# Designing a small binder for a ribonuclease P protein

The target is the ribonuclease P protein component from Candidatus Amoebophilus.

Target sequence: MRHTFKAYERLKSEKLIQQLFEQGKMVRDLYPLRLIYLPCNKNIISHHQVLFSVPKKKVKHAVDRNAIKRKMREAYRLHKHLLISRPANPIYFLLAYVYVANDQTTNFEIIQKKVLKGIQQINNVLSRVHF

Starting binder, a 90-residue miniprotein: MDEEDEEDRERLIRLQLLPDVLVDMYDDNPEDYLDEESFEGFFSIMGSSMKELIELRKENPELAREIAEELFDEFTFFIDAFEDARRRRR

The predicted pose of the binder on its target:
Amino acid sequence: MRHTFKAYERLKSEKLIQQLFEQGKMVRDLYPLRLIYLPCNKNIISHHQVLFSVPKKKVKHAVDRNAIKRKMREAYRLHKHLLISRPANPIYFLLAYVYVANDQTTNFEIIQKKVLKGIQQINNVLSRVHF
Amino acid sequence: MDEEDEEDRERLIRLQLLPDVLVDMYDDNPEDYLDEESFEGFFSIMGSSMKELIELRKENPELAREIAEELFDEFTFFIDAFEDARRRRR
Repeated sequence: MRHTFKAYERLKSEKLIQQLFEQGKMVRDLYPLRLIYLPCNKNIISHHQVLFSVPKKKVKHAVDRNAIKRKMREAYRLHKHLLISRPANPIYFLLAYVYVANDQTTNFEIIQKKVLKGIQQINNVLSRVHF
Repeated sequence: MDEEDEEDRERLIRLQLLPDVLVDMYDDNPEDYLDEESFEGFFSIMGSSMKELIELRKENPELAREIAEELFDEFTFFIDAFEDARRRRR
């Protein structure tokens, strides 16, 4: 199976971003990342939508911010298939991965571990909830 | 600390992160936000954030001031970036 990341998987809607940040839940213990997520039904979105953010006040230079974003996107692309799925009644997620450390050189292995841990924690929480 | 206090803390953390995320997204991909609906959406988000700051000011005026100053800075940056991207398109 190919691991793709298409443009329609990008969370871009300001209205949906506001909803995610107002109503979403945070996954704990993901330093240097934070993950906010909100499950939505198929009537709202038809694919998982994710944003990756590295705020300027944390990482000053654009080349460093882009490097971190690429690492987060690559890690998500490789592991997003592990998000809990319900074939008969699909649930799609709004997701925000935000880098919150000042370290501009965080390696891919650390970022991948935390991106995956975030997905696993979402699955753990939702496996206890009946849909 | 109880569950209600923990959720309030998490909501305030999310409120503090949102302006930084919006500015970063616009700066990174301004072409995605060139239309009038995107510009109006930003103002709607800022208005909702201001309503939350009014309530926060009653409970924690120092934190409300810090968040308000950050929102003002990010608002100015967002307007400039948005207008620059629109000029490049036209």

However plausible they seem, all the structures and binding effects here are predictions, not measurements.

## The second helix and the acidic end of the first

The binder's E37, in its second helix, makes no steady contact with the target. Would E37S be expected to leave this binder worse at binding the target, or better? Neither: the prediction stays about the same. Serine also finds no partner, so this position probably matters little to the interface. The starting design remains the running best.

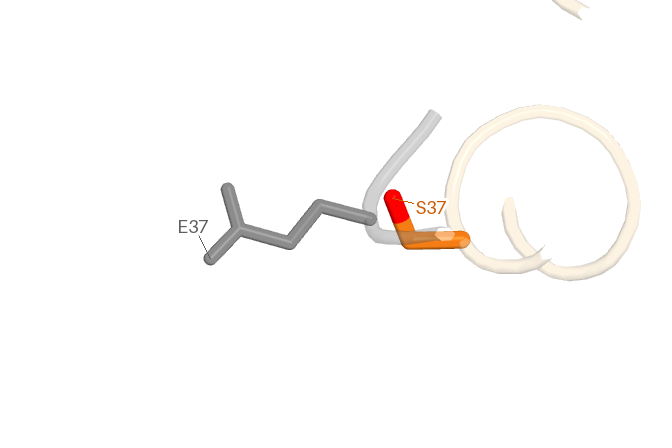
E37S, with the old side chain in gray and the new one in orange; target residues, blue in the close-ups, are too distant to be drawn here. The close-ups each come from a single predicted structure, whose polar contacts are dashed; a bond that most other predictions lack is treated as absent in the text.

The binder's D28, at the end of the first helix, forms a salt bridge with the target's K69. Compared with the running best, does D28V improve predicted binding? No, it declines, and the variant cannot be placed on the target with confidence. Valine has no charge to offer the lysine, so the lost salt bridge is a likely cause.

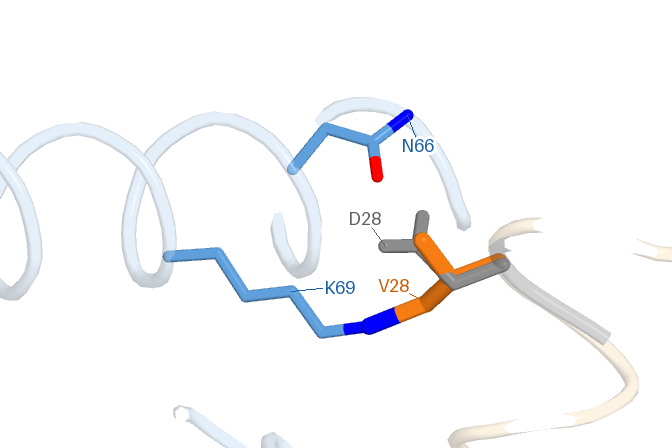
D28V, shown with the target's N66 and K69.

## The first helix against the target's sheet

The binder's R14 packs against the target's F21, G24 and I36 and hydrogen-bonds to the backbone of F21, E22 and G24. Is R14K a predicted improvement over the running best? Yes, it is. Lysine gives up the bond to E22, keeps those to F21 and G24, and lies against F21, M26 and I36. Its slimmer, flexible chain may fit these nonpolar residues better while its amine still reaches the backbone carbonyls. R14K is carried forward.

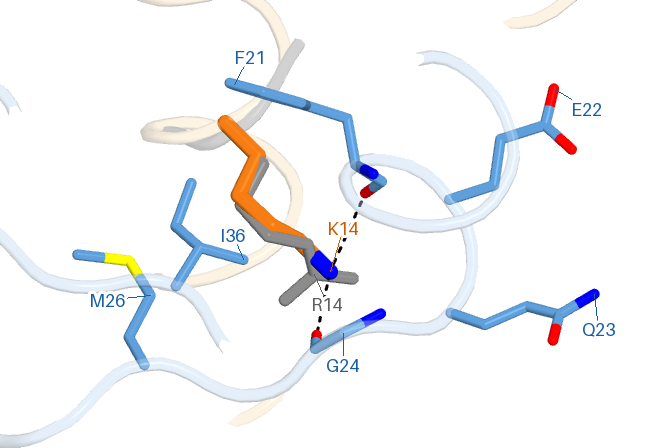
R14K among the target's F21, E22, Q23, G24, M26 and I36.

One turn along, the binder's L17 only grazes the target's F21, R34, I36, V98 and V100. Is L17N bad news for predicted binding? Yes, it suffers badly, and no reliable binding arrangement emerges. Light contact need not mean a dispensable residue. Leucine probably covers this largely hydrophobic patch, where asparagine's polar amide would be shielded from water with few partners to compensate.

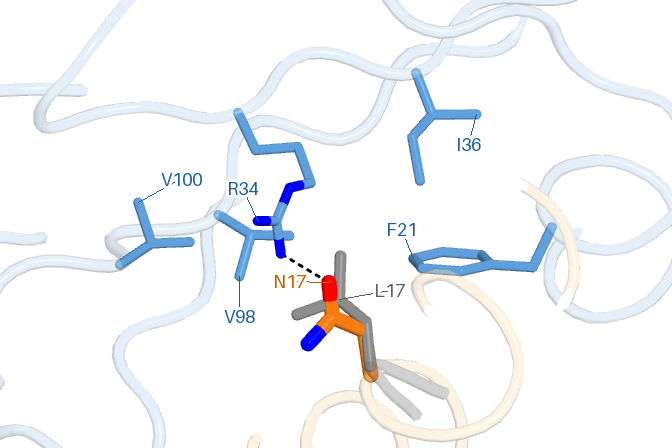
L17N facing the target's F21, R34, I36, V98 and V100.

What does L17A, which trims the same leucine to a methyl group, do to modelled binding? It impairs it, though less than asparagine does. Alanine just brushes the target's F21, and the binder's V21 loses its packing against the target's V98. Together, these variants suggest that position 17 needs both nonpolar character and enough bulk to reach the sheet.

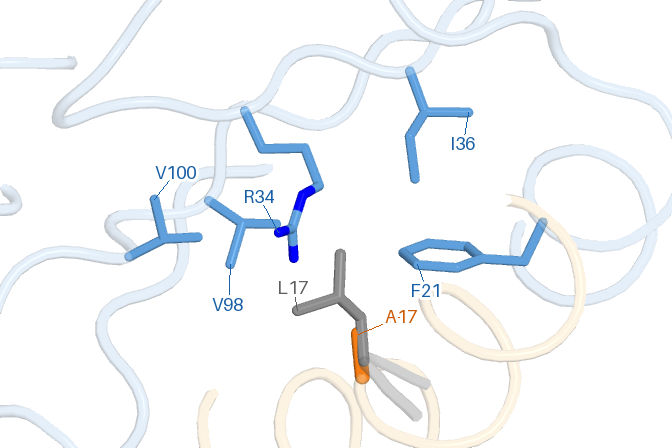
L17A with the target's F21, R34, I36, V98 and V100.

In the running best, the binder's E10 rests against the target's M26. Would E10W be expected to bind worse or better? Worse. Tryptophan packs on both M26 and R28, and the binder's L17 settles against R34, but the binder's K14 loses its packing and backbone hydrogen bond with F21. The large ring may disturb a more valuable neighbor. It also removes a negative charge near R28, which E10 pairs with in the starting design.

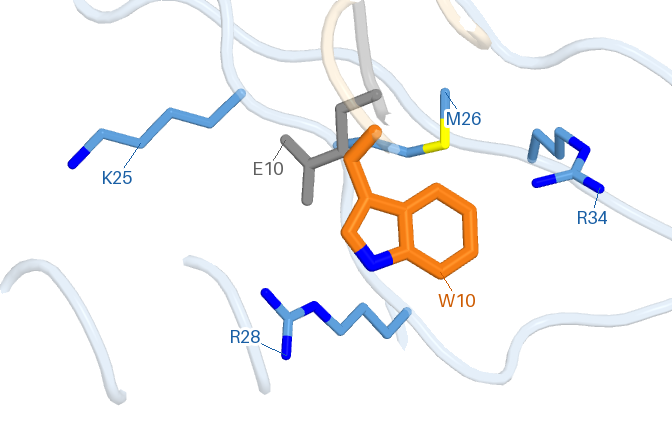
E10W near the target's K25, M26, R28 and R34.

## The second helix and its neighbors

The binder's S38 makes only glancing contact with the target's E14. Does S38W improve predicted binding over the running best? No, it declines. Tryptophan packs on E14 and the binder's M25 gains contact with L51, but the hydrogen bond from the binder's S48 to Q18 disappears. A bulky ring may shift the second helix, and it is a poor partner for a carboxylate.

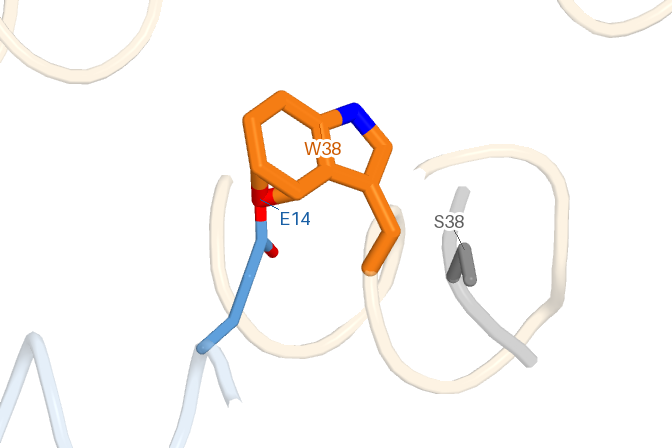
S38W beside the target's E14.

The next variant is E10R/I45L/S48T/E52G. The binder's E10 lies on the target's M26, I45 packs on E14 and Q18, S48 hydrogen-bonds to Q18, and E52 has no steady partner. Is the combination a predicted improvement? No, it is a step backward. L45 extends its packing to I17 and T48 adds a bond to E22, but R10 puts positive charge close to the target's R28. The binder's E6 loses its salt bridge to R28, and V21 loses its packing on F21. Repulsion is a plausible cause, as is a helix loosened by glycine, but the substitutions cannot be judged separately.

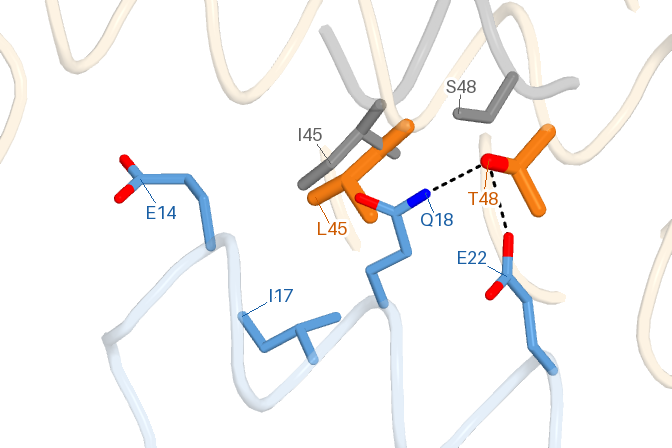
The I45L and S48T substitutions with the target's E14, I17, Q18 and E22.

What about I45R alone, replacing the isoleucine that packs on the target's E14 and Q18: is it bad news? Yes, predicted binding suffers. Arginine keeps that packing and hydrogen-bonds to Q18 and the backbone of E14, while the binder's D27 gains a salt bridge with R65. However, the binder's S48 loses its bond to Q18 and K14 loses contact with M26. The new polar bonds may simply displace existing ones, at the added cost of stripping water from a charged group.

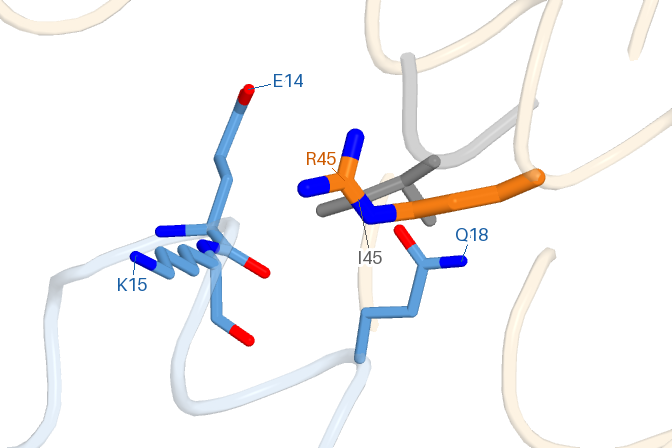
I45R with the target's E14, K15 and Q18.

## Along the first helix and into the loop

The binder's E6 pairs with the target's R28, E10 touches M26, D27 pairs with K56, and D28 pairs with K69. What does E6Y/E10G/D27P/D28E do to predicted binding? It impairs it severely, leaving no dependable model of the complex. The variant removes acids facing a basic target and puts glycine and proline, both poor helix formers, into the main binding helix. Either could be responsible, and the conservative D28E cannot be assessed in this company.

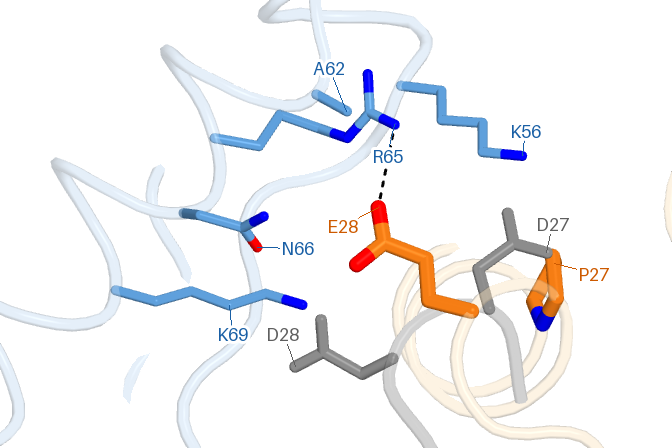
The D27P and D28E substitutions near the target's K56, A62, R65, N66 and K69.

The binder's D24 hydrogen-bonds to the target's S53 and the backbone of V54, and forms a salt bridge with K69. Next to it, M25 packs on K12 and I17, while farther off E10 touches M26 and S48 bonds to Q18. Would E10I/D24M/M25W/S48T be expected to bind worse or better? Far worse, with no convincing placement on the target. Larger nonpolar side chains at 24 and 25 may crowd the interface and forfeit its hydrogen bonds, though no one substitution can be blamed.

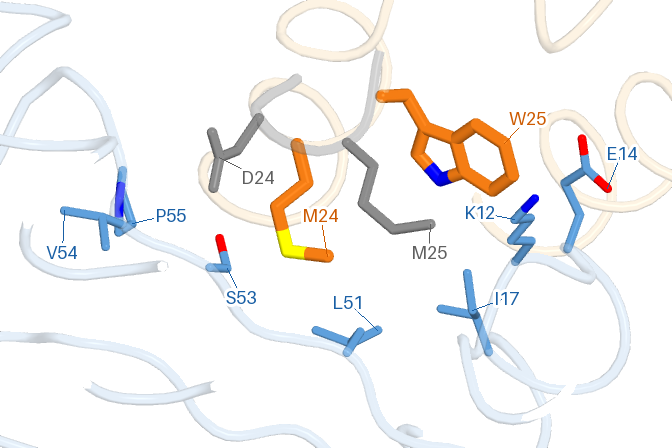
D24M and M25W, with the variant laid onto the earlier design's pose, among the target's K12, E14, I17, L51, S53, V54 and P55.

D28L again replaces the binder's aspartate that pairs with the target's K69. Does this version improve predicted binding? No, it falls sharply, and the binder's position is again uncertain. Leucine suits a helix better than valine, yet does not rescue the site. This points to the missing negative charge as the problem the two variants share.

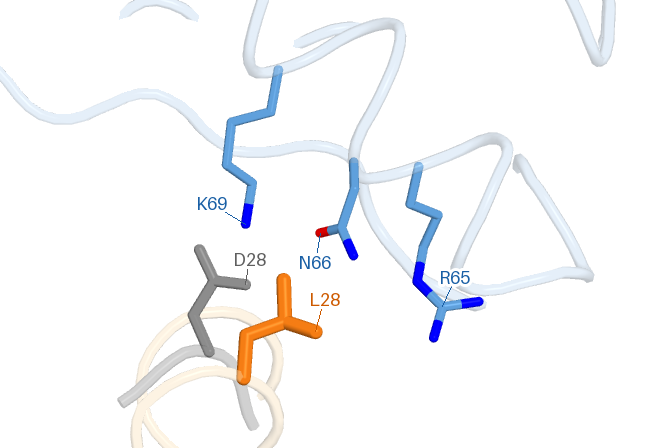
D28L with the target's R65, N66 and K69.

In the loop that follows, the binder's N29 sits at the edge of contact with the target's R10. Is N29R a predicted improvement? No, it is on par, and the running best stays. The new arginine packs against R10 but brings like charges together, so the gain and the penalty may cancel.

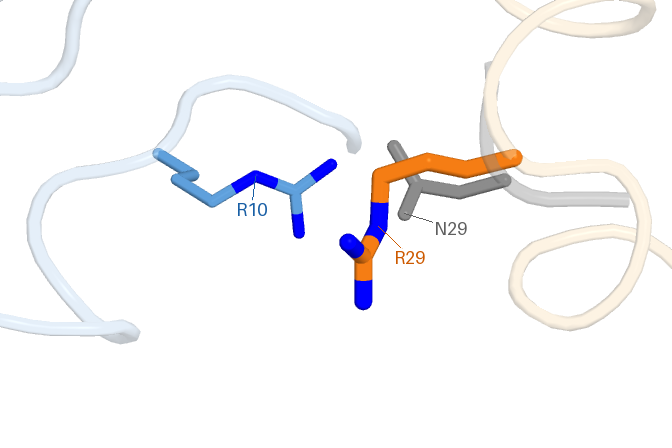
N29R beside the target's R10.

D24S/N29H/E37S/E74I changes the binder's aspartate that engages the target's S53, V54 and K69, the asparagine near R10, and two glutamates without steady target contacts. Is this bad news? No, good news: predicted binding rises. S24 keeps the hydrogen bond and packing with S53 but releases V54 and K69. H29 packs on R10 and hydrogen-bonds to it, while S37 and I74 stay out of contact. Elsewhere, the binder's L17 and V23 gain packing on R34 and K56, while E6 loses packing on R28 and V21 on S53 and V98.

Histidine, usually neutral, may offer the target's R10 contact without repulsion, and serine may be easier to bury than aspartate. Only E37S has been tried alone, with little effect, so the credit stays with the group. All four substitutions are carried forward.

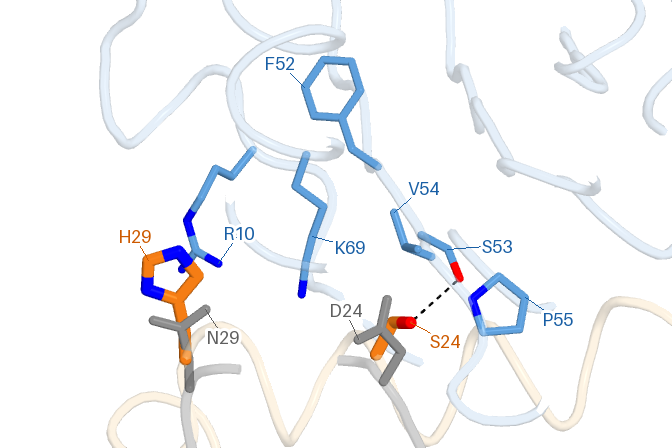
The D24S and N29H substitutions with the target's R10, F52, S53, V54, P55 and K69.

## The middle and start of the first helix

The binder's D20 packs on the target's P55 and forms a salt bridge with K57. What does D20V do to predicted binding? It enhances it. Valine keeps the contact with P55 and gives up the salt bridge, while the binder's V23 and S24 lose packing on K56 and S53. These losses do not explain the gain. Perhaps a nonpolar side chain suits the proline ring better, and an exposed salt bridge is worth little here. D20V joins the running best.

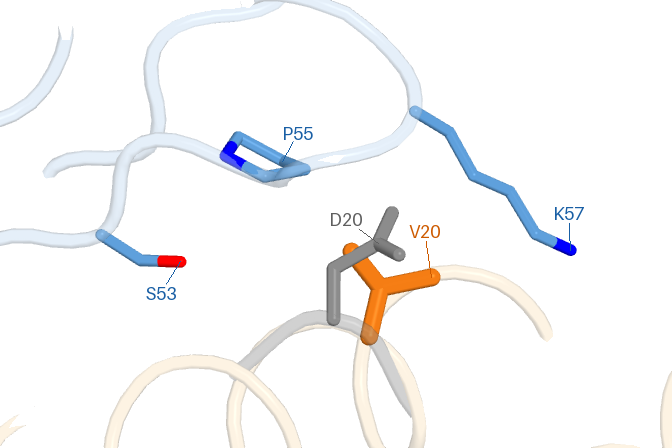
D20V with the target's S53, P55 and K57.

The binder's E10 now pairs with the target's R28 and touches M26, L17 packs on R34, D27 pairs with K56, and H29 lies against R10. Would E10K/L17S/D27G/H29R be expected to bind worse or better? Far worse, and the model finds no trustworthy way to seat it. Losing L17 fits the earlier declines at that position, but the variant also removes acids and adds positive charges near target arginines, so the cause may be shared.

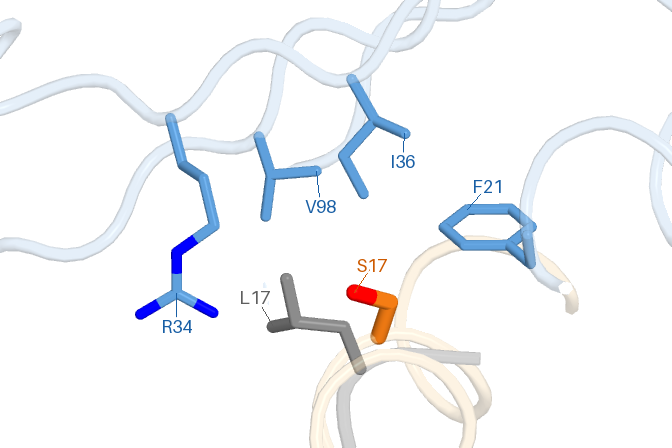
The L17S substitution facing the target's F21, R34, I36 and V98.

The binder's L18 packs against the target's F21. Does L18Y improve predicted binding over the running best? No, it drops steeply. Tyrosine reaches I17 and Q18 as well as F21, and new polar contacts appear with the target's R10, M26 and R65. But the binder's M25 loses I17, S44 loses its bond to Q18, and E10 loses its salt bridge to R28. The ring is probably too large for this space and pushes neighbors out of position.

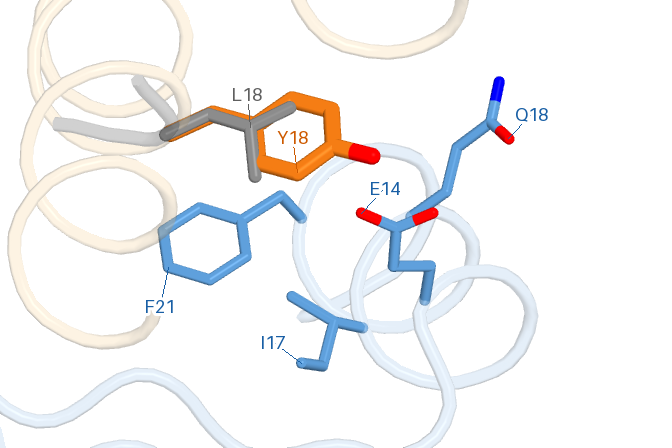
L18Y with the target's E14, I17, Q18 and F21.

E10N swaps the binder's glutamate, which touches the target's M26 and pairs with R28, for a shorter, neutral residue. Is it a predicted improvement? No, it is a step backward. Asparagine still packs on M26, but the salt bridge is gone, as is the distant bond from the binder's S38 to E14. As with tryptophan, keeping contact with M26 seems not to make up for losing the charge.

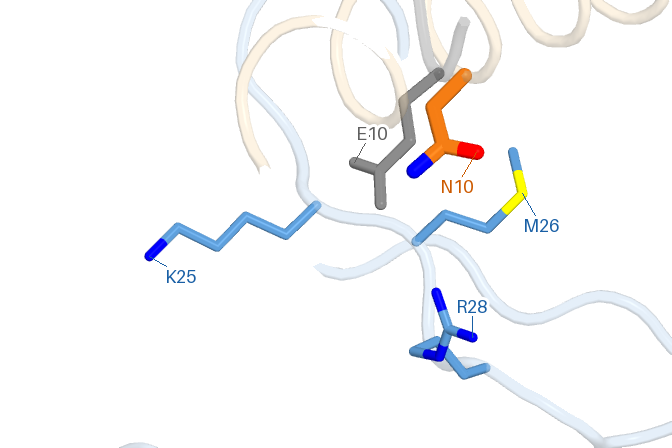
E10N near the target's K25, M26 and R28.

## What this target wants from a binder

The best design overall is R14K/D20V/D24S/N29H/E37S/E74I. It is predicted to bind far better than the starting design, with a confidently modelled interface.

Final sequence: MDEEDEEDRERLIKLQLLPVVLVSMYDDHPEDYLDESSFEGFFSIMGSSMKELIELRKENPELAREIAEELFDIFTFFIDAFEDARRRRR

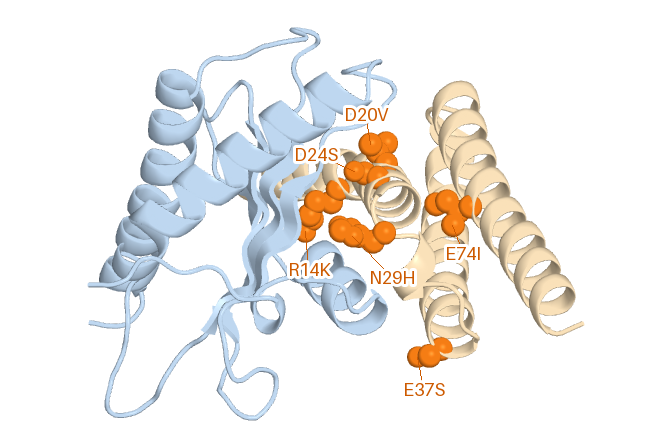
The whole final complex, with the target pale blue, the binder pale orange and the side chains that differ from the start as orange spheres.

The predictions favor a first helix with medium-sized nonpolar side chains at its center. The binder's L17, L18 and V21 cover the target's F21 and the neighboring sheet, M25 meets I17, and V20 rests on P55. At binder position 14, lysine is preferred to arginine for combining packing with backbone hydrogen bonds.

Around this core, the predictions favor acids facing the target's basic residues. The clearest cases are the binder's D28 opposite K69 and E10 opposite R28. E6 and D27 make similar pairs but are never changed alone, and the acid at 20 is better replaced by valine. S24 and H29 suit the target's S53 and R10, though their support comes only as part of a group. On the second helix, I45 and the serines at 38, 44 and 48 fit along the target's E14, Q18 and E22.

The predictions argue against shrinking L17 or making it polar, removing the charge at 10 or 28, placing arginine at 45, and adding large aromatic rings at 10, 18 or 38. A substitution that gains contacts of its own can still lower predicted binding, so check what its neighbors lose.